Client: The target is a CMP/dCMP-type deaminase domain-containing protein from Candidatus Peregrinibacteria: MPYDERKLVLAARKATHQSHSPYSRFRVGAAVKLVDRTVITGANQENASYGLTVCAERTTIFSANNLGRKKDIVKLACTARKAFDVDGNPIAENDYCAEPSLSCGACRQVIKEAEDLHGSPMILLFDAYNDEKILRFNGVESILPWGFSGKDFGMDLNG

The starting minibinder is: PPIVLHFQIYDLNTNSTITVRLSLGEDELAEVEVEEEEGGEVDESDREILELLRRLFRKNLQQ

Co-folded model of the target and the binder:
């Protein structure tokens, strides 16, 4: 596994601590690597109004955008942590990703635009299996079949 | 025609990698082919990940 990809996943794991996730109870962290090796991180910011929730991938890409660096993104890592146990107690011992959190439709659209601005597919890295496995995809199109909602593909990919 | 997807699973405990090729058919995974790289073998956790992805794909087809 490339060392920079390992470090990017670690940065995404650390970023989960910046999450505001009172509704889903999942802390999601993300990190992007730029062409110059700069790393930018972010975490999900939930709101009671669904339209105002911003996923970790979007907070991170928007941070890069705010620095004028949206077209420089080459890799993205994403991880999720369960914030509370079944009894509602905060958990630090379960600070790991049990199942991969493949990006939602809104995040995939934002990732696709960043890929198009850069001119090549983005490497996508997802934590899995209690932080023991990492899934590596080449480009956002490679994760499209695993959509979580039928409306994730609100655009017509076929024209 | 089936959608063919290619991705990798890194194993952080063994420092091994497998390459997974999925052929996605109309209503199920038509074919799953695993290619070993650098001493990686498919283990039970890889099968659990692949089963999860198969369930997500089937759910997506029904929408």
């Amino acid at each position: 596994m490339p060392y920079d990809e390992r470090k990017l996943v670690l940065a995404a794991r650390k970023a989960t601590h910046q999450s505001h996730s009172p509704y889903s109870r999942f802390r999601v962290g993300a990190a992007v690597k730029l062409v110059d090796r700069t790393v930018i991180t972010g975490a999900n910011q939930e709101n009671a109004s669904y339209g105002l929730t911003v996923c970790a991938e979007r907070t991170t890409i928007f941070s890069a955008n705010n620095l004028g660096r949206k077209k420089d993104i080459v890799k993205l890592a994403c991880t999720a942590r369960k914030a509370f146990d079944v009894d509602g107690n905060p958990i630090a011992e379960n600070d790991y990703c049990a199942e991969p959190s493949l990006s939602c439709g809104a995040c995939r659209q934002v990732i696709k635009e960043a890929e198009d601005l850069h001119g090549s597919p983005m490497i996508l890295l997802f934590d899995a299996y209690n932080d023991e496995k990492i899934l590596r995809f080449n480009g956002v199109e490679s994760i499209l079949p695993w959509g979580f909602s039928g409306k994730d593909f609100g655009m017509d990919l076929n024209g | 025609p089936p959608i063919v997807l290619h991705f990798q699973i890194y194993d952080l405990n063994t420092n091994s990698t497998i390459t997974v090729r999925l052929s996605l058919g109309e209503d199920e995974l038509a074919e799953v082919e695993v290619e070993e790289e650098e001493g990686g073998e498919v283990d039970e956790s890889d099968r659990e990940i692949l089963e999860l992805l198969r369930r997500l794909f089937r759910k997506n087809l029904q929408q």

Consultant: All structures and outcomes here are computed, with each effect coming from a comparison of predicted interfaces rather than a measurement.

Client: The first variant changes Y to I at position 10 and L to F at 12. Strand residue Y10 hydrogen-bonds to target E5 and R136, while loop residue L12 touches target E132 and I134.

Consultant: It is predicted to bind more tightly and becomes the template. I10 gives up those hydrogen bonds but keeps its backbone pairing with target I134. F12 adds target M1, R6, V9, L10 and R13, so its ring probably fills space that leucine leaves empty.

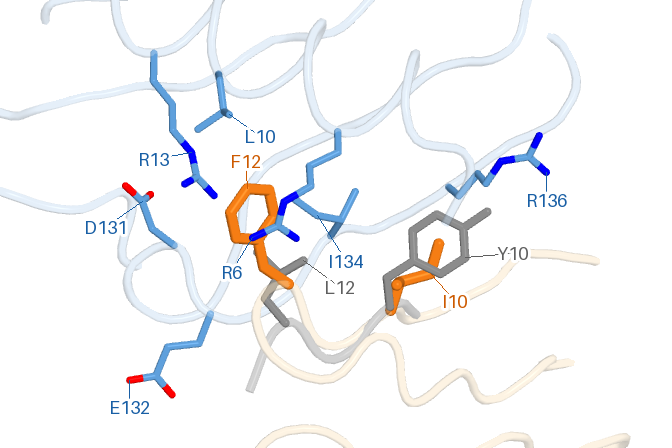
Substitutions at 10 and 12 near target R6, L10, R13 and I134, with old side chains gray, new ones orange and target residues blue. The close-ups each come from a single predicted structure, whose polar contacts are dashed; some don't hold up in repeat predictions, and the text doesn't count them.

Client: Next come D to E at position 11, S to A at 16 and 45, and L to M at 53. D11 forms a salt bridge with target K133, and S16 has no steady contact. On the helix, S45 touches target Y129, and L53 target L135 and W146.

Consultant: Predicted binding is essentially unchanged, so the template stays. E11 preserves the bridge, A45 adds target K133, and M53 switches to target L102 and F137, perhaps an even trade.

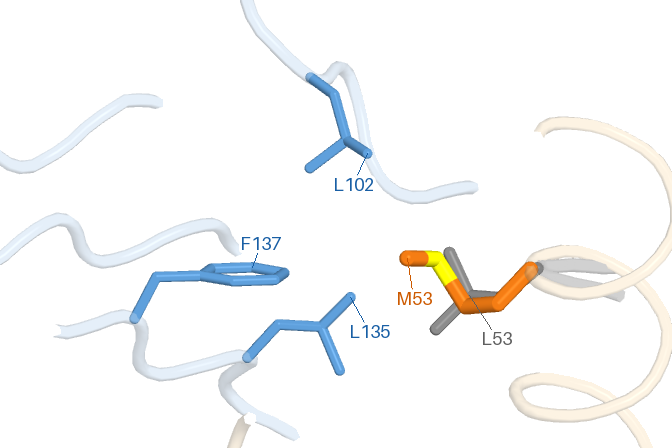
L to M at 53 beside target L102, L135 and F137, with the old binder superimposed.

Client: What about I to P at position 3, L to M at 5, H to R at 6 and N to E at 60? I3, L5 and N60 all contact target P145, while H6 grazes target S142.

Consultant: This is superior by the score, and all four substitutions carry forward. M5 settles against target F137 and I143, and helix residue E60 meets target L144 and bridges to R108. Both the greasy contact and the charge pair could help.

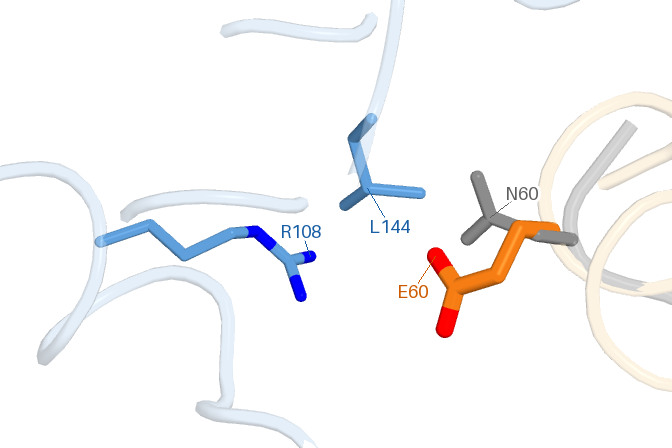
N to E at 60 beside target R108 and L144, with the old binder superimposed.

Client: Suppose we change F to L at position 12, L to E at 52, L to F at 53 and Q to E at 62. F12 has its broad contacts, L52 touches target E99 and P100, L53 touches target L135, and Q62 is free.

Consultant: Predicted binding is weaker. L12 loses target R6, V9, L10 and R13, and E52 loses its contacts, possibly repelled by target E99. F53 adds target P100 and L102, apparently too little compensation.

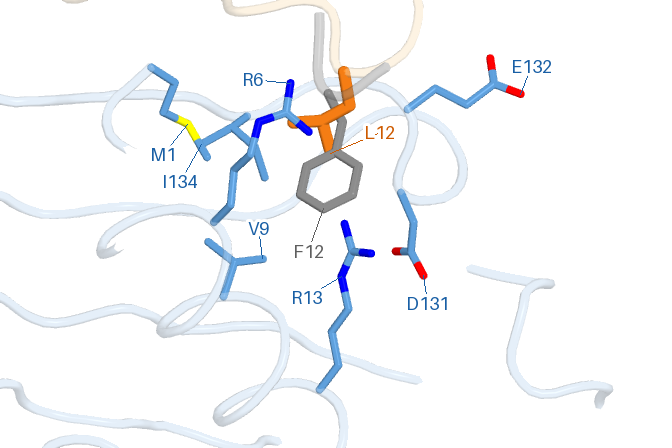
F to L at 12 near target R6, V9, R13 and I134.

Client: And P to V at position 3, F to Q at 7 and N to S at 15? P3 rests on target P145, F7 on target F137, and N15 brushes target M1 and R6.

Consultant: The variant is inferior by the score. Q7 and S15 gain hydrogen bonds to the target backbone, but V3 loses contact and binder M5 leaves target F137. Nonpolar packing may matter more here.

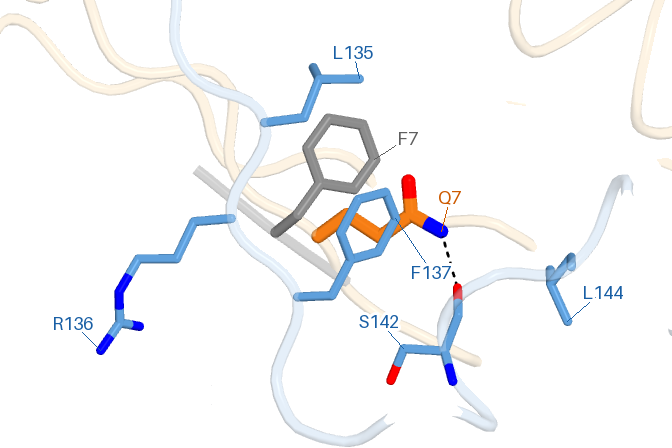
F to Q at 7 beside target F137 and S142.

Client: Consider I to A at position 10, D to N at 46 and E to D at 60. I10 lies against target M1 and R136; D46 and E60 bridge to target K133 and R108, respectively.

Consultant: It is predicted to bind far more weakly. A10 keeps only its backbone pairing, neutral N46 makes just a hydrogen bond, and the shorter D60 turns to target G147. Lost packing and two lost bridges probably add up.

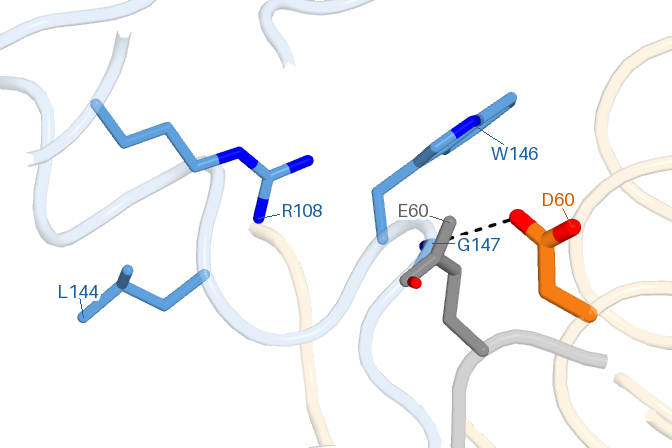
E to D at 60 near target R108, L144 and G147.

Client: How about I to L at position 9 and L to V at 53? Both touch target L135, and strand residue I9 also meets target K133.

Consultant: The score is about level, and neither is kept. L9 holds the same partners, while V53 only skims the target. Modest aliphatic swaps seem tolerated.

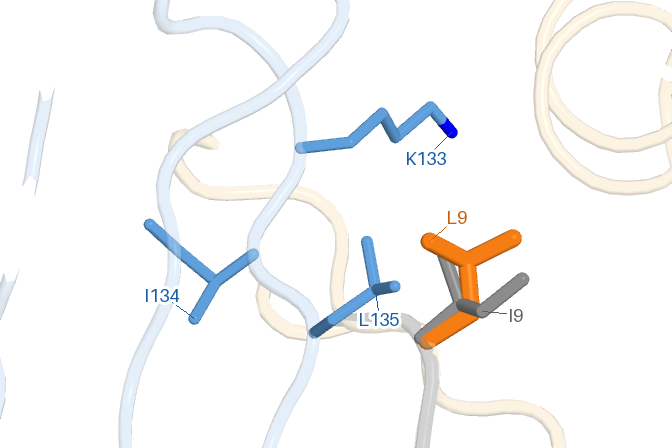
I to L at 9 beside target K133 and L135.

Client: Now take P to I at position 3, I to F at 9 and L to I at 61. P3 touches target P145, I9 target K133 and L135, and L61 nothing steadily.

Consultant: These are predicted to destabilize the complex greatly. F9 keeps its neighbors and I61 reaches target P145, but binder D43 loses its bridge to target K133. The ring may crowd that lysine.

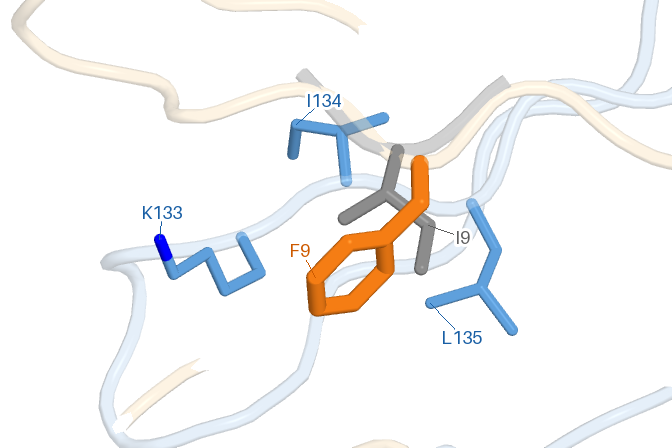
I to F at 9 beside target K133 and L135.

Client: What follows from F to P at position 7, I to V at 10, N to I at 13 and E to K at 48? Their present target partners are F137 for F7, M1 and R136 for I10, R6 faintly for N13, and Y129 for E48.

Consultant: Predicted binding is much weaker, and the binder shifts. P7 loses contact, and V10 no longer pairs with target I134. Proline lacks a backbone NH and suits strands poorly, so it may disrupt the pairing.

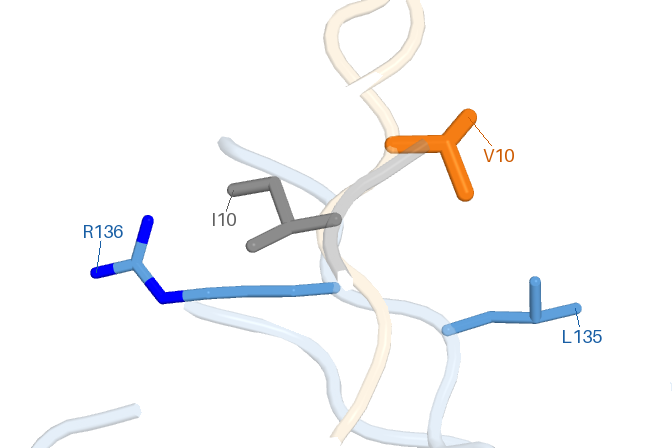
I to V at 10 near target L135 and R136, with the old binder superimposed.

Client: Then there are V to I at position 4, D to P at 11 and D to F at 43. V4 grazes target P145, and both aspartates bridge to target K133.

Consultant: That is far inferior by the score. All three new residues make only glancing contact. The lysine loses two acidic partners together, and proline may also distort the strand.

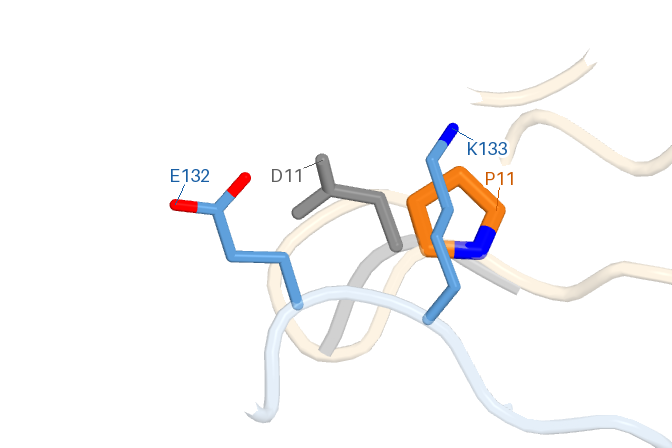
D to P at 11 beside target E132 and K133.

Client: What of V to E at position 4, R to Q at 6, L to M at 52 and L to I at 53? V4 and R6 hardly reach the target; L52 touches target E99 and P100, and L53 target L135.

Consultant: The variant is predicted to bind more weakly. Every position keeps its partners, so the contacts leave this unexplained.

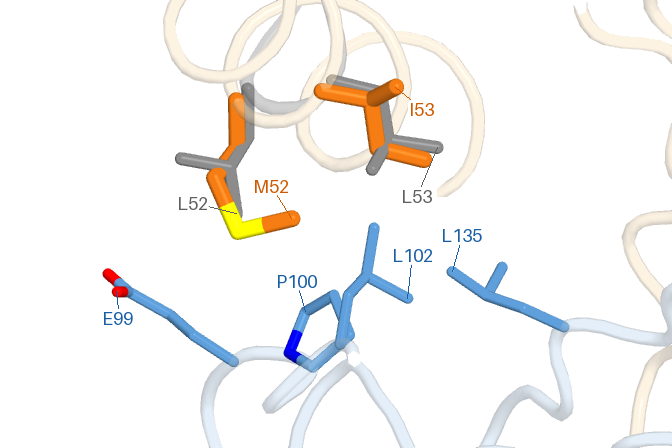
L to M at 52 and L to I at 53 near target E99, P100 and L135.

Client: On the helix, take S to A at position 45, E to I at 48 and K to E at 59. S45 and E48 lie against target Y129, while K59 has no steady partner.

Consultant: Predicted binding is stronger, making this the template. A45 adds target K133, I48 stays on the tyrosine, and E59 remains free. Nonpolar side chains plausibly suit that ring, though A45 also appears in an earlier variant with no net gain.

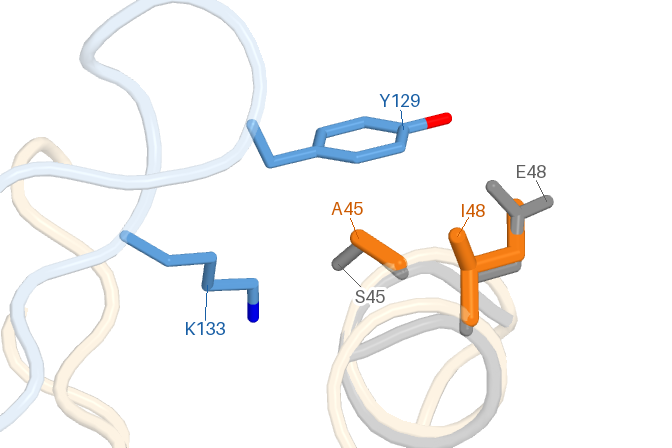
S to A at 45 and E to I at 48 beside target Y129 and K133.

Client: How do M to Q at position 5, I to L at 10 and D to Q at 46 fare? M5 touches target F137, I143 and L144, I10 target M1 and R136, and D46 bridges to target K133.

Consultant: They are predicted to destabilize the complex markedly. L10 keeps its contacts, but polar Q5 abandons the hydrophobic patch and neutral Q46 cannot form the bridge. Those two losses are the likelier causes.

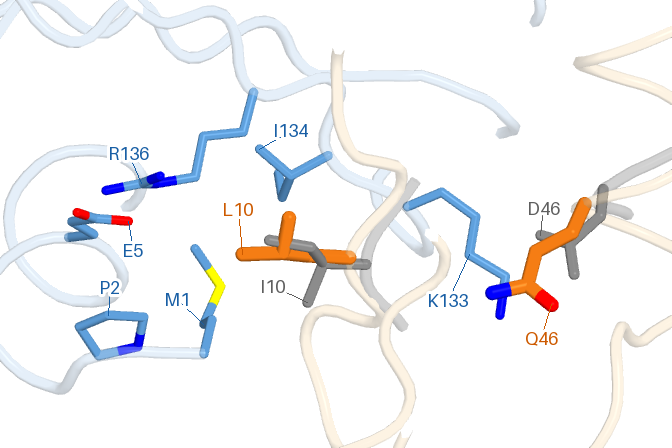
I to L at 10 and D to Q at 46 near target M1, K133 and R136.

Client: And I to N at position 10 with D to W at 11? I10 contacts target M1 and R136, and D11 pairs with the charge of target K133.

Consultant: The pair is inferior by the score. N10 loses target R136, while W11 lies against target E132 and K133 without a bridge. Extra bulk seems unable to offset these losses.

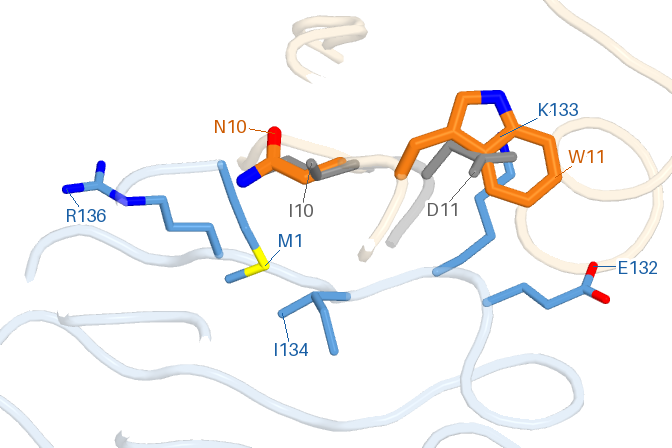
I to N at 10 and D to W at 11 near target E132, K133 and R136.

Client: What about R to N at position 6 and F to W at 57? R6 skims target F137 and S142, and helix residue F57 skims target L144.

Consultant: Predicted binding is weaker. N6 remains peripheral and W57 reaches target P145, but binder E60 loses target L144. The larger ring may disturb nearby packing.

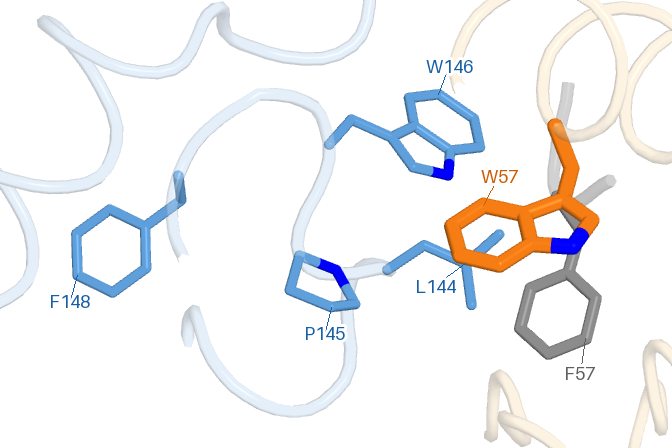
F to W at 57 beside target L144, P145 and W146.

Client: Consider D to S at position 11, I to V at 48 and I to Y at 49. D11 bridges to target K133, both isoleucines touch target Y129, and I49 also meets target A128 and K133.

Consultant: This is predicted to bind much more weakly. S11 offers only a hydrogen bond, V48 loses contact, and Y49 moves toward target P100 and L135. Uncovering target Y129 is probably costly.

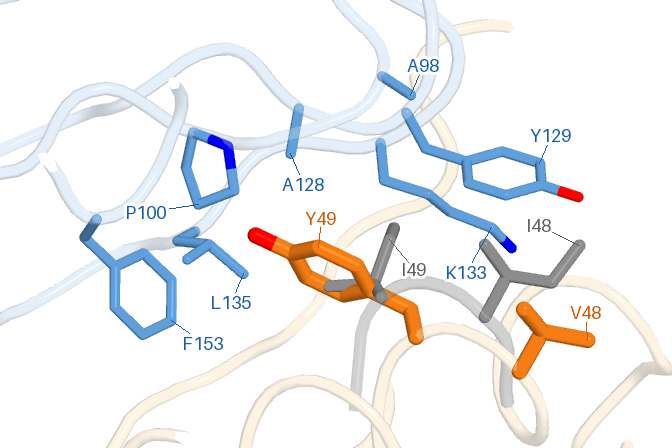
I to V at 48 and I to Y at 49 near target P100, Y129 and L135.

Client: Suppose we make D to Q at position 11, F to W at 12, L to I at 52 and E to F at 60. D11 has its bridge, and F12 its broad site. L52 touches target E99, and E60 now only rests on target L144.

Consultant: Predicted binding is about the same, leaving the template in place. W12 keeps all of phenylalanine's partners, I52 adds target P100, and F60 adds target W146. Either Q11's lost bridge is dispensable, or the added packing offsets it.

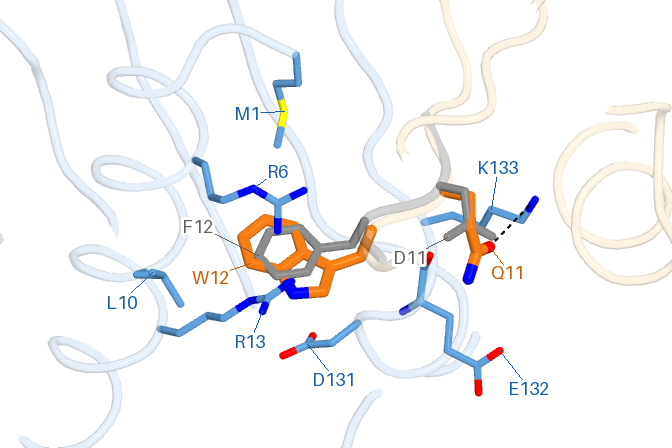
D to Q at 11 and F to W at 12 near target R6, R13 and K133.

Client: What happens with I to K at position 10, D to L at 11, D to N at 43 and L to E at 52? I10 touches target M1 and R136, the aspartates bridge to target K133, and L52 meets target E99.

Consultant: The result is far inferior by the score. Both bridges vanish, E52 sits near target E99, and K10 lies against target R136. Like charges probably compound the lost attraction.

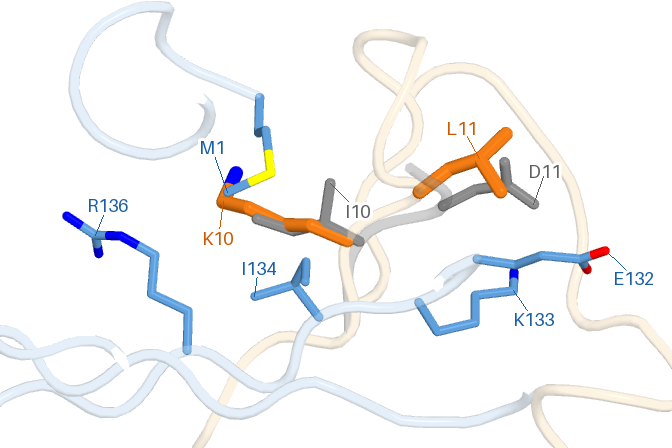
I to K at 10 and D to L at 11 near target K133 and R136.

Client: And R to A at position 6, F to G at 12, A to I at 45 and D to P at 46? R6 is peripheral, F12 packs widely, A45 touches target Y129 and K133, and D46 bridges to that lysine.

Consultant: These are predicted to destabilize the complex severely, and the binder shifts. G12 retains only backbone hydrogen bonds, while I45 and P46 lose contact. Removing the ring and putting proline in the helix probably loosens two anchors.

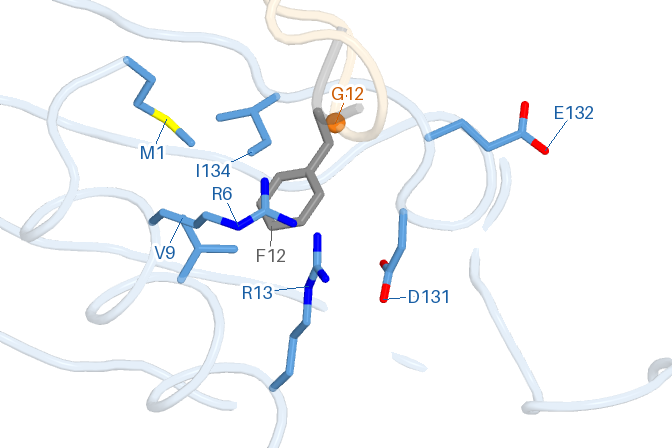
F to G at 12 near target R6, V9, R13 and I134.

Client: Which design comes out best overall, and what does this target want?

Consultant: The best is the template with A45, I48 and E59, confidently modelled and predicted to bind far more tightly than the start: PPPVMRFQIIDFNTNSTITVRLSLGEDELAEVEVEEEEGGEVDEADRIILELLRRLFREELQQ

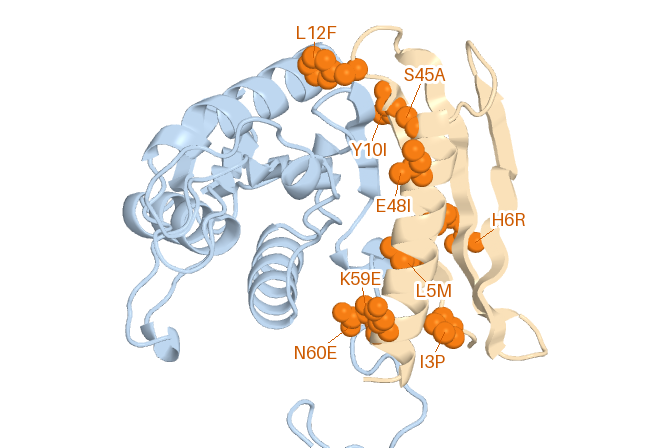
The final complex, with the target pale blue, the binder pale orange and substituted side chains as orange spheres.

Consultant: The predictions favor a strand whose positions 8 and 10 pair with the target backbone at R136 and I134, followed by an aromatic residue at 12 against the target helix bearing R6 and R13. They favor hydrophobic M5 and F7 on target F137, isoleucine or leucine at 9, and isoleucine at 10. Target K133 prefers acidic partners at 11, 43 and 46, with 11 apparently negotiable. On the binder helix, small A45 with I48 and I49 suits target Y129, and nonpolar residues suit 52 and 53.

The predictions argue against proline within the pairing strand or at 46, an aromatic residue at 9, a small one at 12, and like charges facing target E99 or R136. Since substitutions always come in groups, each individual preference remains an inference.